User: The target is a helix-turn-helix domain-containing protein from Treponema, possibly just one domain of it, and the binder is an antibody Fv.

Target sequence: MSFRENLKDELTFQDMTVKELANKTGISKHTIDHYLTTNGSQPQVELAVRIAKALNVTVEYLVLGKATSELSDQSKNRISTIKKIERLPENDFNFIERIVNNLEK

Starting Fv: VH: QITLKESGPTLVKPTQTLTLTCTVSGFSLTKYDVHWIRQPPGKALEWLGVIDDDGVKMYNAAFMSRLTITKDNSKNQVVLTMNNMDPVDTATYYCARSDESSSSAEYWGQGTLVTVSS VL: DIQMTQSPSSLSASVGDRVTITCKASQDVDFFLAWYQQKPGKAPKLLIYDATNRATGVPDRFSGSGYGTDFTFTISSLQPEDIATYFCQQVIMFPLTFGQGTKLEIK

Here is the predicted structure of the unmutated complex.
């Protein structure tokens, strides 16, 4: 999948608008709209890093997409759950961390 | 006909707060972005900030600590507030509307010169 | 912040001349660049957006070219009414910075 498709999918997954991404990255909405609509369009490396940081993903993930379409439904659910855990407020994350640590043992 | 017009004081003393009002006509503030830009006499234009159609703001970091942009969609007004004015802030202040399809400012107000001096 | 540097700072030309002004960005801005004309005592007027597109009602003697960091603004045949200062602006990311301007005079 292309950067455009991976970015679109991640915005949908996180329920984040283009305006919110523009605000978090400092990239103009016009610029982000171009990357979402124009085939073959990609941001320069510095802008890609800003977008990746705002979405809490890697640039590699946005470029390569980690071929999640080849994963089983169970594996997709695990990846999605891990991403949700990463975005939790610190108190909620610490609670989940304690549970995981107890179960792992 | 699309118009923007800046209004407010033309003389402000150092440390005082500047408040400028941009009154717009011929378009809805719920559909377009309005920017504030200033130009010191004989110098380059400086972008100050923008308020979008949803009321979300972006400020130039160099001014962020003392700059506020607000709007009232029903009054067709966008308001710039800049605290702690200094003589270096003497400039012509413009409001401008960007095109929906770009961030370029197609429509500008005539500007208002604000002088900051004792 | 992205710095925009224009060259020359000023120039003088005769009616009918081809005039070229350059704008250099401190980092890659793709095609997200605009050109404005500002006559004395007036607000700027948008001439070119997205590096090459003329704004509505702008005469075809005005053109823009470039991509990345190096941009050119051209007036193919200078007219008396083209006396102004010309500014470039990057619009790829905030703050939306302007060049310092190029003052154009008629000989």
């Amino acid at each position: 999948m292309s950067f455009r498709e991976n970015l679109k999918d991640e915005l949908t997954f996180q329920d984040m608008t283009v305006k919110e991404l523009a605000n978090k990255t400092g990239i103009s909405k016009h610029t982000i709209d171009h990357y979402l609509t124009t085939n073959g369009s990609q941001p320069q490396v510095e802008l890609a890093v800003r977008i990746a940081k705002a979405l809490n993903v890697t640039v590699e993930y946005l470029v390569l997409g980690k071929a999640t379409s080849e994963l089983s439904d169970q594996s997709k659910n695990r990846i999605s759950t891990i991403k949700k855990i990463e975005r939790l407020p610190e108190n909620d994350f610490n609670f989940i961390e304690r549970i995981v640590n107890n179960l792992e043992k | 006909q699309i118009t923007l017009k800046e209004s407010g004081p033309t003389l402000v003393k150092p440390t005082q707060t500047l408040t400028l009002t941009c009154t717009v006509s011929g378009f809805s503030l719920t559909k377009y972005d309005v920017h504030w830009i200033r130009q010191p006499p004989g110098k380059a234009l400086e972008w100050l900030g923008v308020i979008d159609d949803d009321g979300v703001k972006m400020y130039n970091a160099a001014f962020m600590s003392r700059l506020t942009i607000t709007k009232d969609n029903s009054k067709n007004q966008v308001v710039l507030t800049m605290n702690n004015m200094d003589p270096v802030d003497t400039a012509t202040y413009y409001c401008a509307r960007s095109d929906e399809s770009s961030s370029s400012a197609e429509y500008w107000g005539q500007g208002t010169l604000v002088t900051v001096s004792s | 912040d992205i710095q925009m540097t224009q060259s020359p700072s000023s120039l003088s030309a005769s009616v009918g001349d081809r005039v070229t002004i350059t704008c250099k960005a401190s980092q890659d801005v793709d095609f997200f660049l605009a050109w404005y004309q500002q006559k004395p005592g007036k607000a700027p007027k948008l001439l070119i957006y997205d590096a090459t597109n003329r704004a509505t009602g702008v005469p075809d003697r005005f053109s823009g070219s470039g991509y990345g960091t190096d941009f050119t603004f051209t007036i193919s045949s200078l007219q008396p009414e083209d006396i102004a200062t010309y500014f470039c602006q990057q619009v790829i990311m905030f703050p939306l910075t302007f060049g310092q301007g190029t003052k154009l005079e008629i000989k």

Where do they meet?

Model: The site spans target helices and the loops around S28 and Q44, with each chain numbered sequentially rather than by an antibody scheme. All structures and binding effects here are computed, and only experiments could confirm them.

User: True or false: heavy-chain S103R would outperform the starting baseline.

Model: False, it is predicted to underperform. This CDR-H3 serine only grazes target S28 and H30. Arginine may be too long or wrongly charged there, but it cannot be placed reliably.

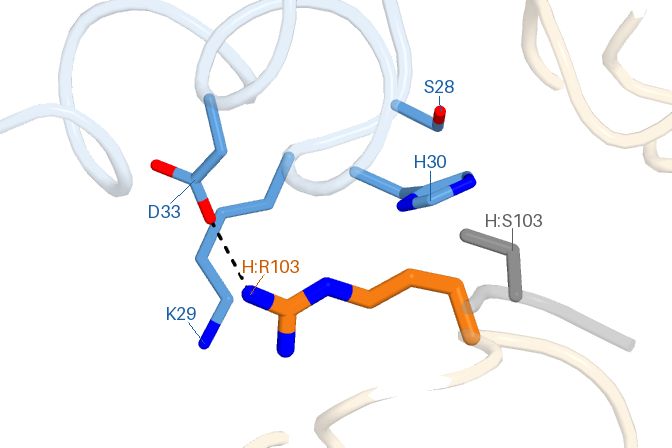
Heavy-chain S103R near target S28, K29 and H30, with the old side chain gray, the new one orange and target residues blue. Here and below, any dashes link polar atoms that lie close in one sampled model; a bond that most other predictions lack is treated as absent in the text.

User: If light-chain M93W were the only difference, would binding remain the same?

Model: No, predicted binding falls sharply. The CDR-L3 methionine rests against target L47 and R50. Tryptophan's position is uncertain; its rigid rings may not fit where a flexible chain does.

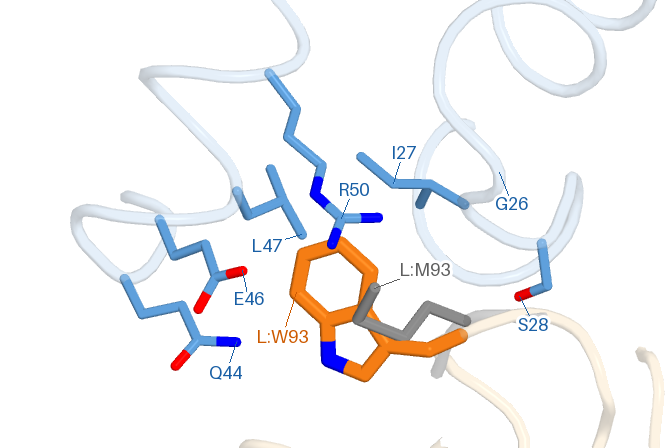
Light-chain M93W near target I27, L47 and R50.

User: Would I regret ordering heavy-chain D53W/S101I?

Model: Probably; modelled binding gets worse. D53 in CDR-H2 forms a salt bridge with target K19, and S101 in CDR-H3 hydrogen-bonds through its backbone to target H30. Neither replacement is reliably positioned. Losing the charge could matter, though this step cannot separate the mutations.

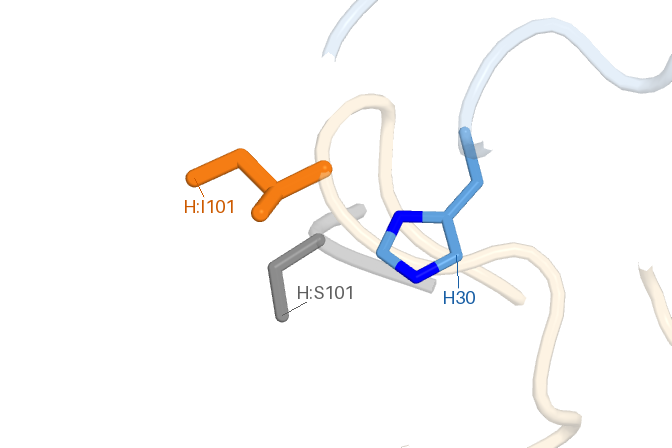
Heavy-chain S101I beside target H30.

User: Does light-chain D30E cost us anything?

Model: No, it brings a large predicted gain and becomes the baseline. The CDR-L1 aspartate hydrogen-bonds to target Y35. Glutamate keeps that bond, lies against target Y35 and Q44, and bonds to the Q44 backbone. Its extra methylene apparently supplies the reach.

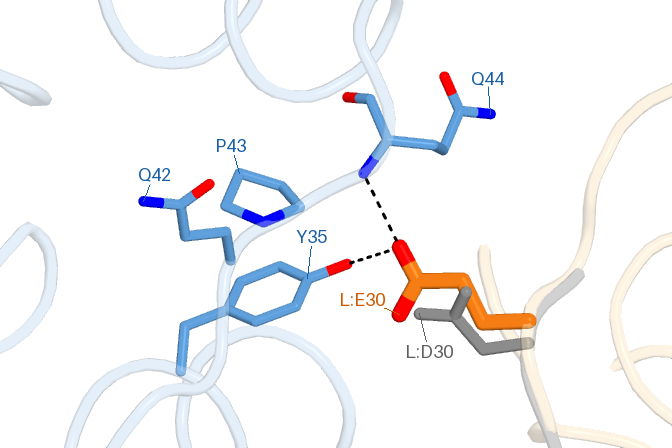
Light-chain D30E near target Y35 and Q44.

User: True or false: heavy-chain M58H with light-chain F94T would beat that baseline.

Model: False, weaker binding is expected. In CDR-H2, histidine touches target N23 as methionine does. In CDR-L3, threonine keeps the backbone bond to target G26 and adds a side-chain bond, but gives up phenylalanine's packing along G26, I27 and S28. Heavy-chain V56 gains contact with target N23, while light-chain E30 loses packing against target Q44 and light-chain I92 loses a bond to target S28. Neither mutation can be blamed alone.

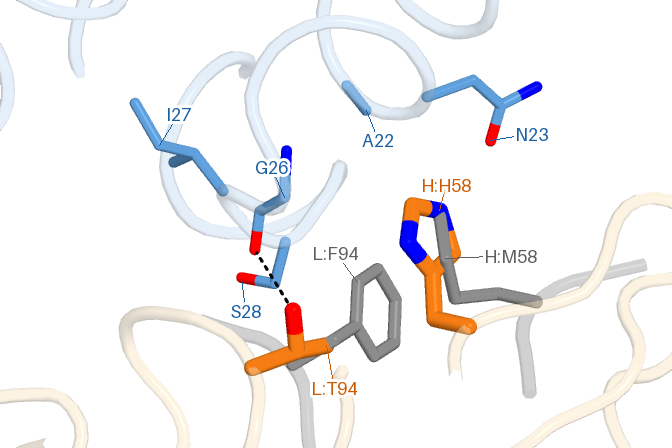
Light-chain F94T and heavy-chain M58H near target N23, G26, I27 and S28.

User: With only light-chain E30D/V91S changed, would binding stay the same?

Model: No, it drops steeply in the prediction. The shorter acid merely brushes target Y35 and Q44, while position 91 in CDR-L3 keeps its backbone bond to target S28. Some packing against target K19 and G26 also disappears. Undoing the earlier gain is the likely cause, though V91S may contribute.

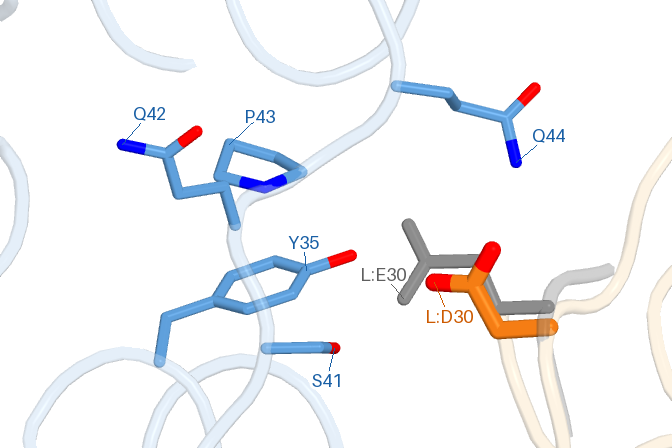
Light-chain E30D near target Y35 and Q44.

User: Is light-chain E30L something I'd regret ordering?

Model: Probably; computed binding is far worse. Leucine has no dependable placement, and its side chain cannot make glutamate's hydrogen bonds to target Y35 and Q44. This position seems to need polarity as well as length.

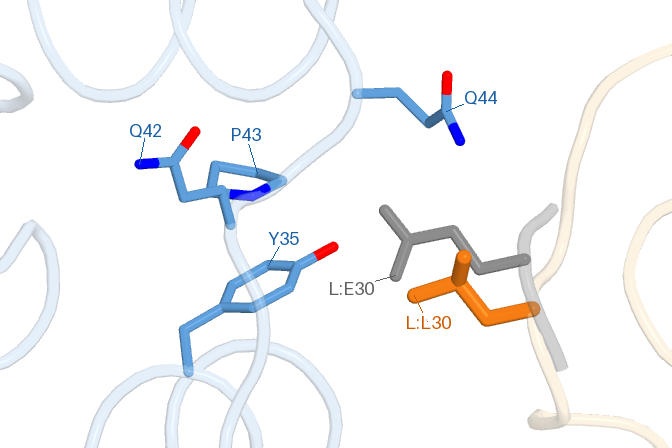
Light-chain E30L near target Y35 and Q44.

User: Does light-chain F94Q cost any binding?

Model: No cost; predicted binding roughly holds, and the baseline stays. Glutamine loses the ring's packing along target G26, I27 and S28 but retains the backbone bond to G26, suggesting the ring is dispensable.

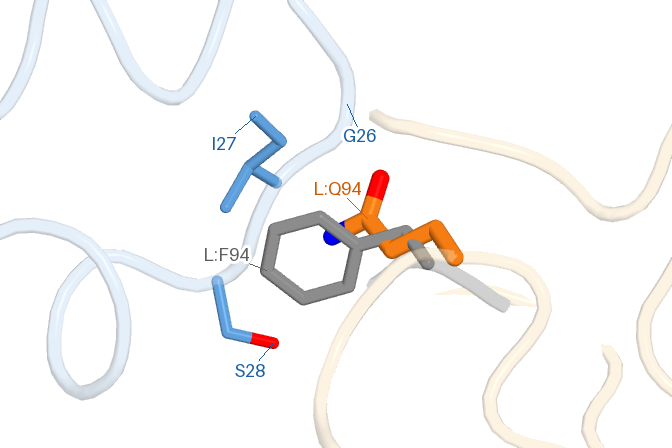
Light-chain F94Q beside target G26, I27 and S28.

User: True or false: heavy-chain S103D with light-chain F94M would outperform the baseline.

Model: True, the pair is predicted to bind better, and both carry forward. Where serine scarcely reaches, aspartate hydrogen-bonds to target S28 and sits against H30. Methionine keeps just the backbone bond to target G26. Heavy-chain D33 gains a salt bridge with target K29, although light-chain F32 and D50 lose contacts with target H30, and light-chain V91 its bond to target S28. The credit belongs to the pair.

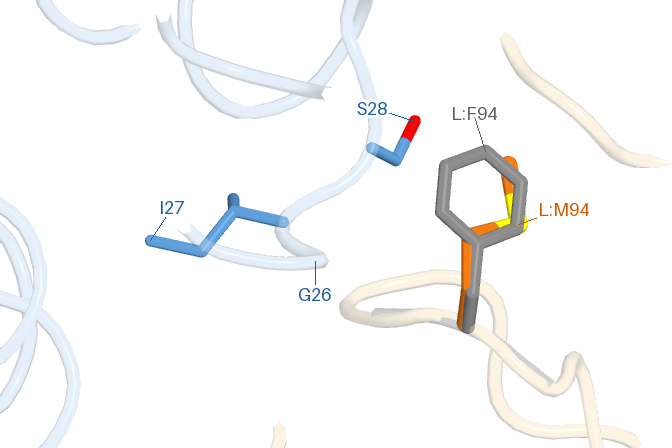
Light-chain F94M beside target G26, I27 and S28.

User: If heavy-chain D103N were the only difference, would binding be unchanged?

Model: No, it is expected to decrease. Asparagine retains the bond to target S28 but loses packing against H30, and new backbone bonds from light-chain V91 and I92 to target S28 do not compensate. Negative charge may suit the neighborhood of target K29 and H30.

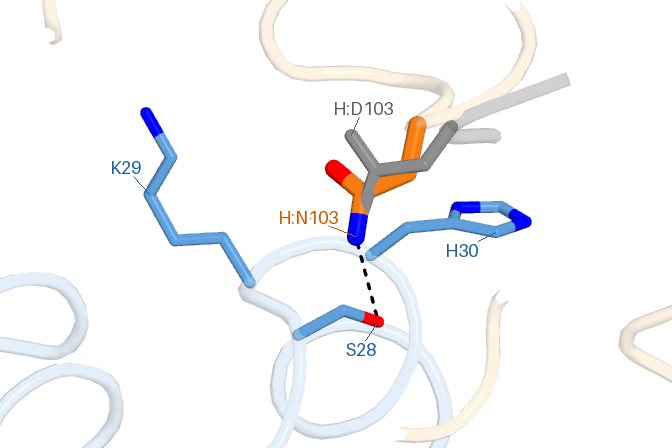
Heavy-chain D103N near target S28, K29 and H30.

User: Would I regret ordering light-chain F31H/F32Y?

Model: Probably; predicted binding weakens. Both CDR-L1 phenylalanines lean on target H34. Histidine only skims it, and tyrosine keeps just the contact with target T31. Light-chain I92 also loses its bond to T31. The more polar rings may fit this helix less well, but their effects aren't separated.

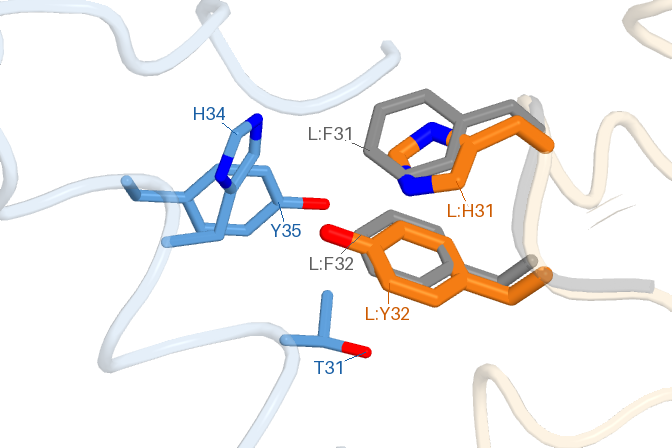
Light-chain F31H/F32Y near target T31, H34 and Y35.

User: Does light-chain I92S/M93D cost us anything?

Model: Yes, a great deal of modelled binding is lost. In the baseline, I92 covers target T31 and L47, while M93 meets target I27 and R50. The replacements cannot be placed with confidence, but small polar groups probably suit this largely nonpolar patch poorly.

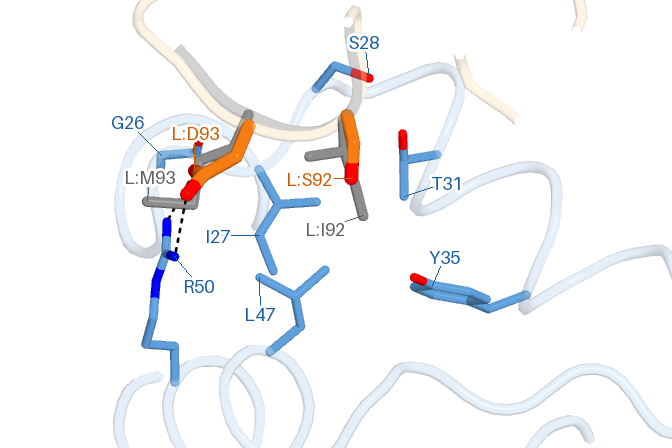
Light-chain I92S/M93D near target I27, T31, L47 and R50.

User: True or false: heavy-chain D99M would beat the baseline.

Model: True, predicted binding improves, so it joins the baseline. Either residue at this CDR-H3 position makes only glancing contact with target H30. Heavy-chain M58 gains packing against target G26, but the contacts don't clearly explain the improvement.

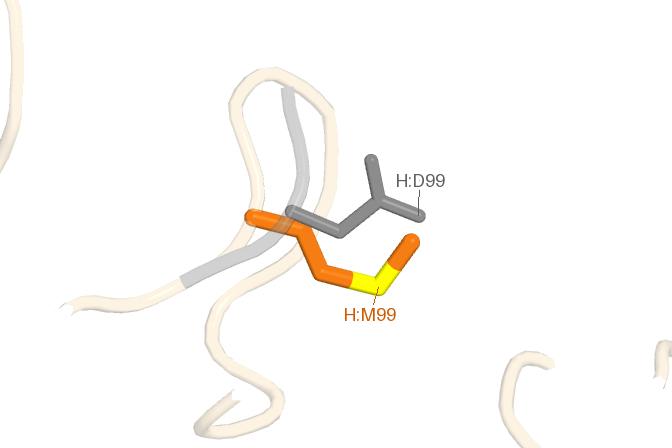
Heavy-chain D99M, with no target residue close enough to draw.

User: Would binding remain the same with just light-chain D28E/F32L?

Model: No, the computed decrease is large. In CDR-L1, glutamate preserves aspartate's contacts with target Q44, whereas leucine keeps target T31 but loses H34. Heavy-chain D52 also loses its salt bridge with target K19, and light-chain M93 its contact with target G26. The missing ring is a plausible cause, though this step doesn't isolate it.

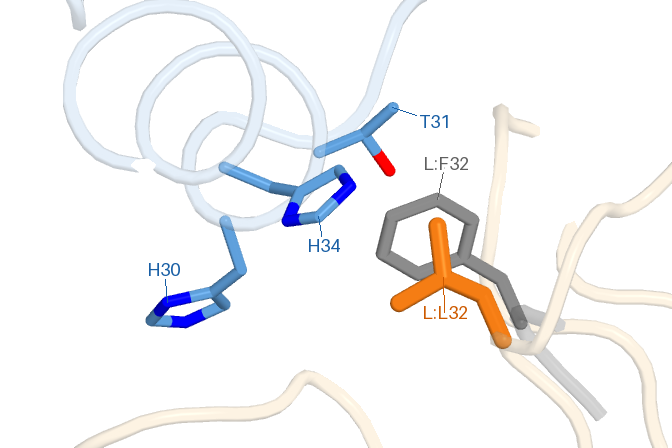
Light-chain F32L near target H30, T31 and H34.

User: Is heavy-chain D33Y/S102D an order I'd regret?

Model: Probably; binding is predicted to worsen. Tyrosine in CDR-H1 removes a salt bridge with target K29, and heavy-chain D53 loses its own. The new CDR-H3 aspartate packs against target H30, which serine hardly reaches, but heavy-chain D103 loses that packing and light-chain M93 leaves target G26. The lost charge pairing may outweigh the gain.

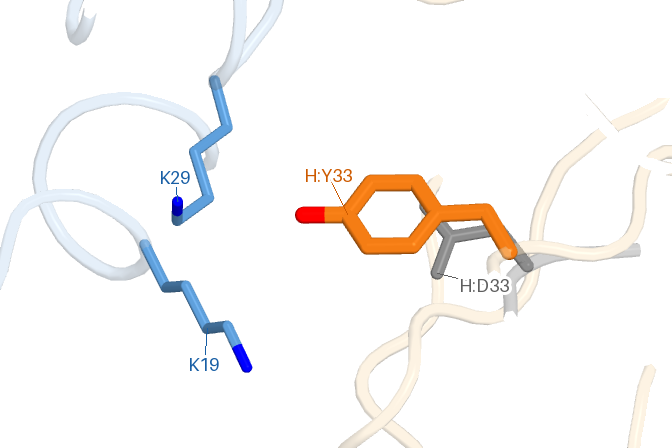
Heavy-chain D33Y near target K19 and K29.

User: Which design comes out best?

Model: The one with heavy-chain D99M/S103D and light-chain D30E/F94M, predicted to bind far better than the start.

Its sequence: VH: QITLKESGPTLVKPTQTLTLTCTVSGFSLTKYDVHWIRQPPGKALEWLGVIDDDGVKMYNAAFMSRLTITKDNSKNQVVLTMNNMDPVDTATYYCARSMESSDSAEYWGQGTLVTVSS VL: DIQMTQSPSSLSASVGDRVTITCKASQDVEFFLAWYQQKPGKAPKLLIYDATNRATGVPDRFSGSGYGTDFTFTISSLQPEDIATYFCQQVIMMPLTFGQGTKLEIK

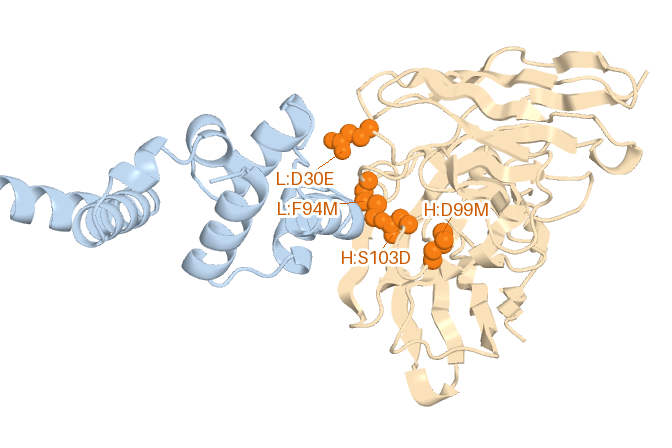
The whole final complex, with the target pale blue, the binder pale orange and side chains that differ from the start as orange spheres.

User: What does this target want from a binder?

Model: The predictions favor heavy-chain acids: D33, D52, D53 and D54 around target K19 and K29, and D103 at target S28 and H30. They also prefer methionine to aspartate at heavy-chain 99, for unclear reasons.

On the light chain, they favor glutamate at 30 to reach target Y35 and Q44, phenylalanines at 31 and 32 against target H34, and nonpolar I92 and M93 near target L47 and R50. Light-chain 94 bonds through its backbone to target G26 and tolerates some side-chain variety.

They disfavor a shorter or nonpolar residue at light-chain 30, tryptophan at light-chain 93, and arginine or asparagine at heavy-chain 103. Paired mutations also argue, less directly, against removing the lysine-facing acids, replacing the CDR-L1 phenylalanines or making light-chain 92 and 93 small and polar.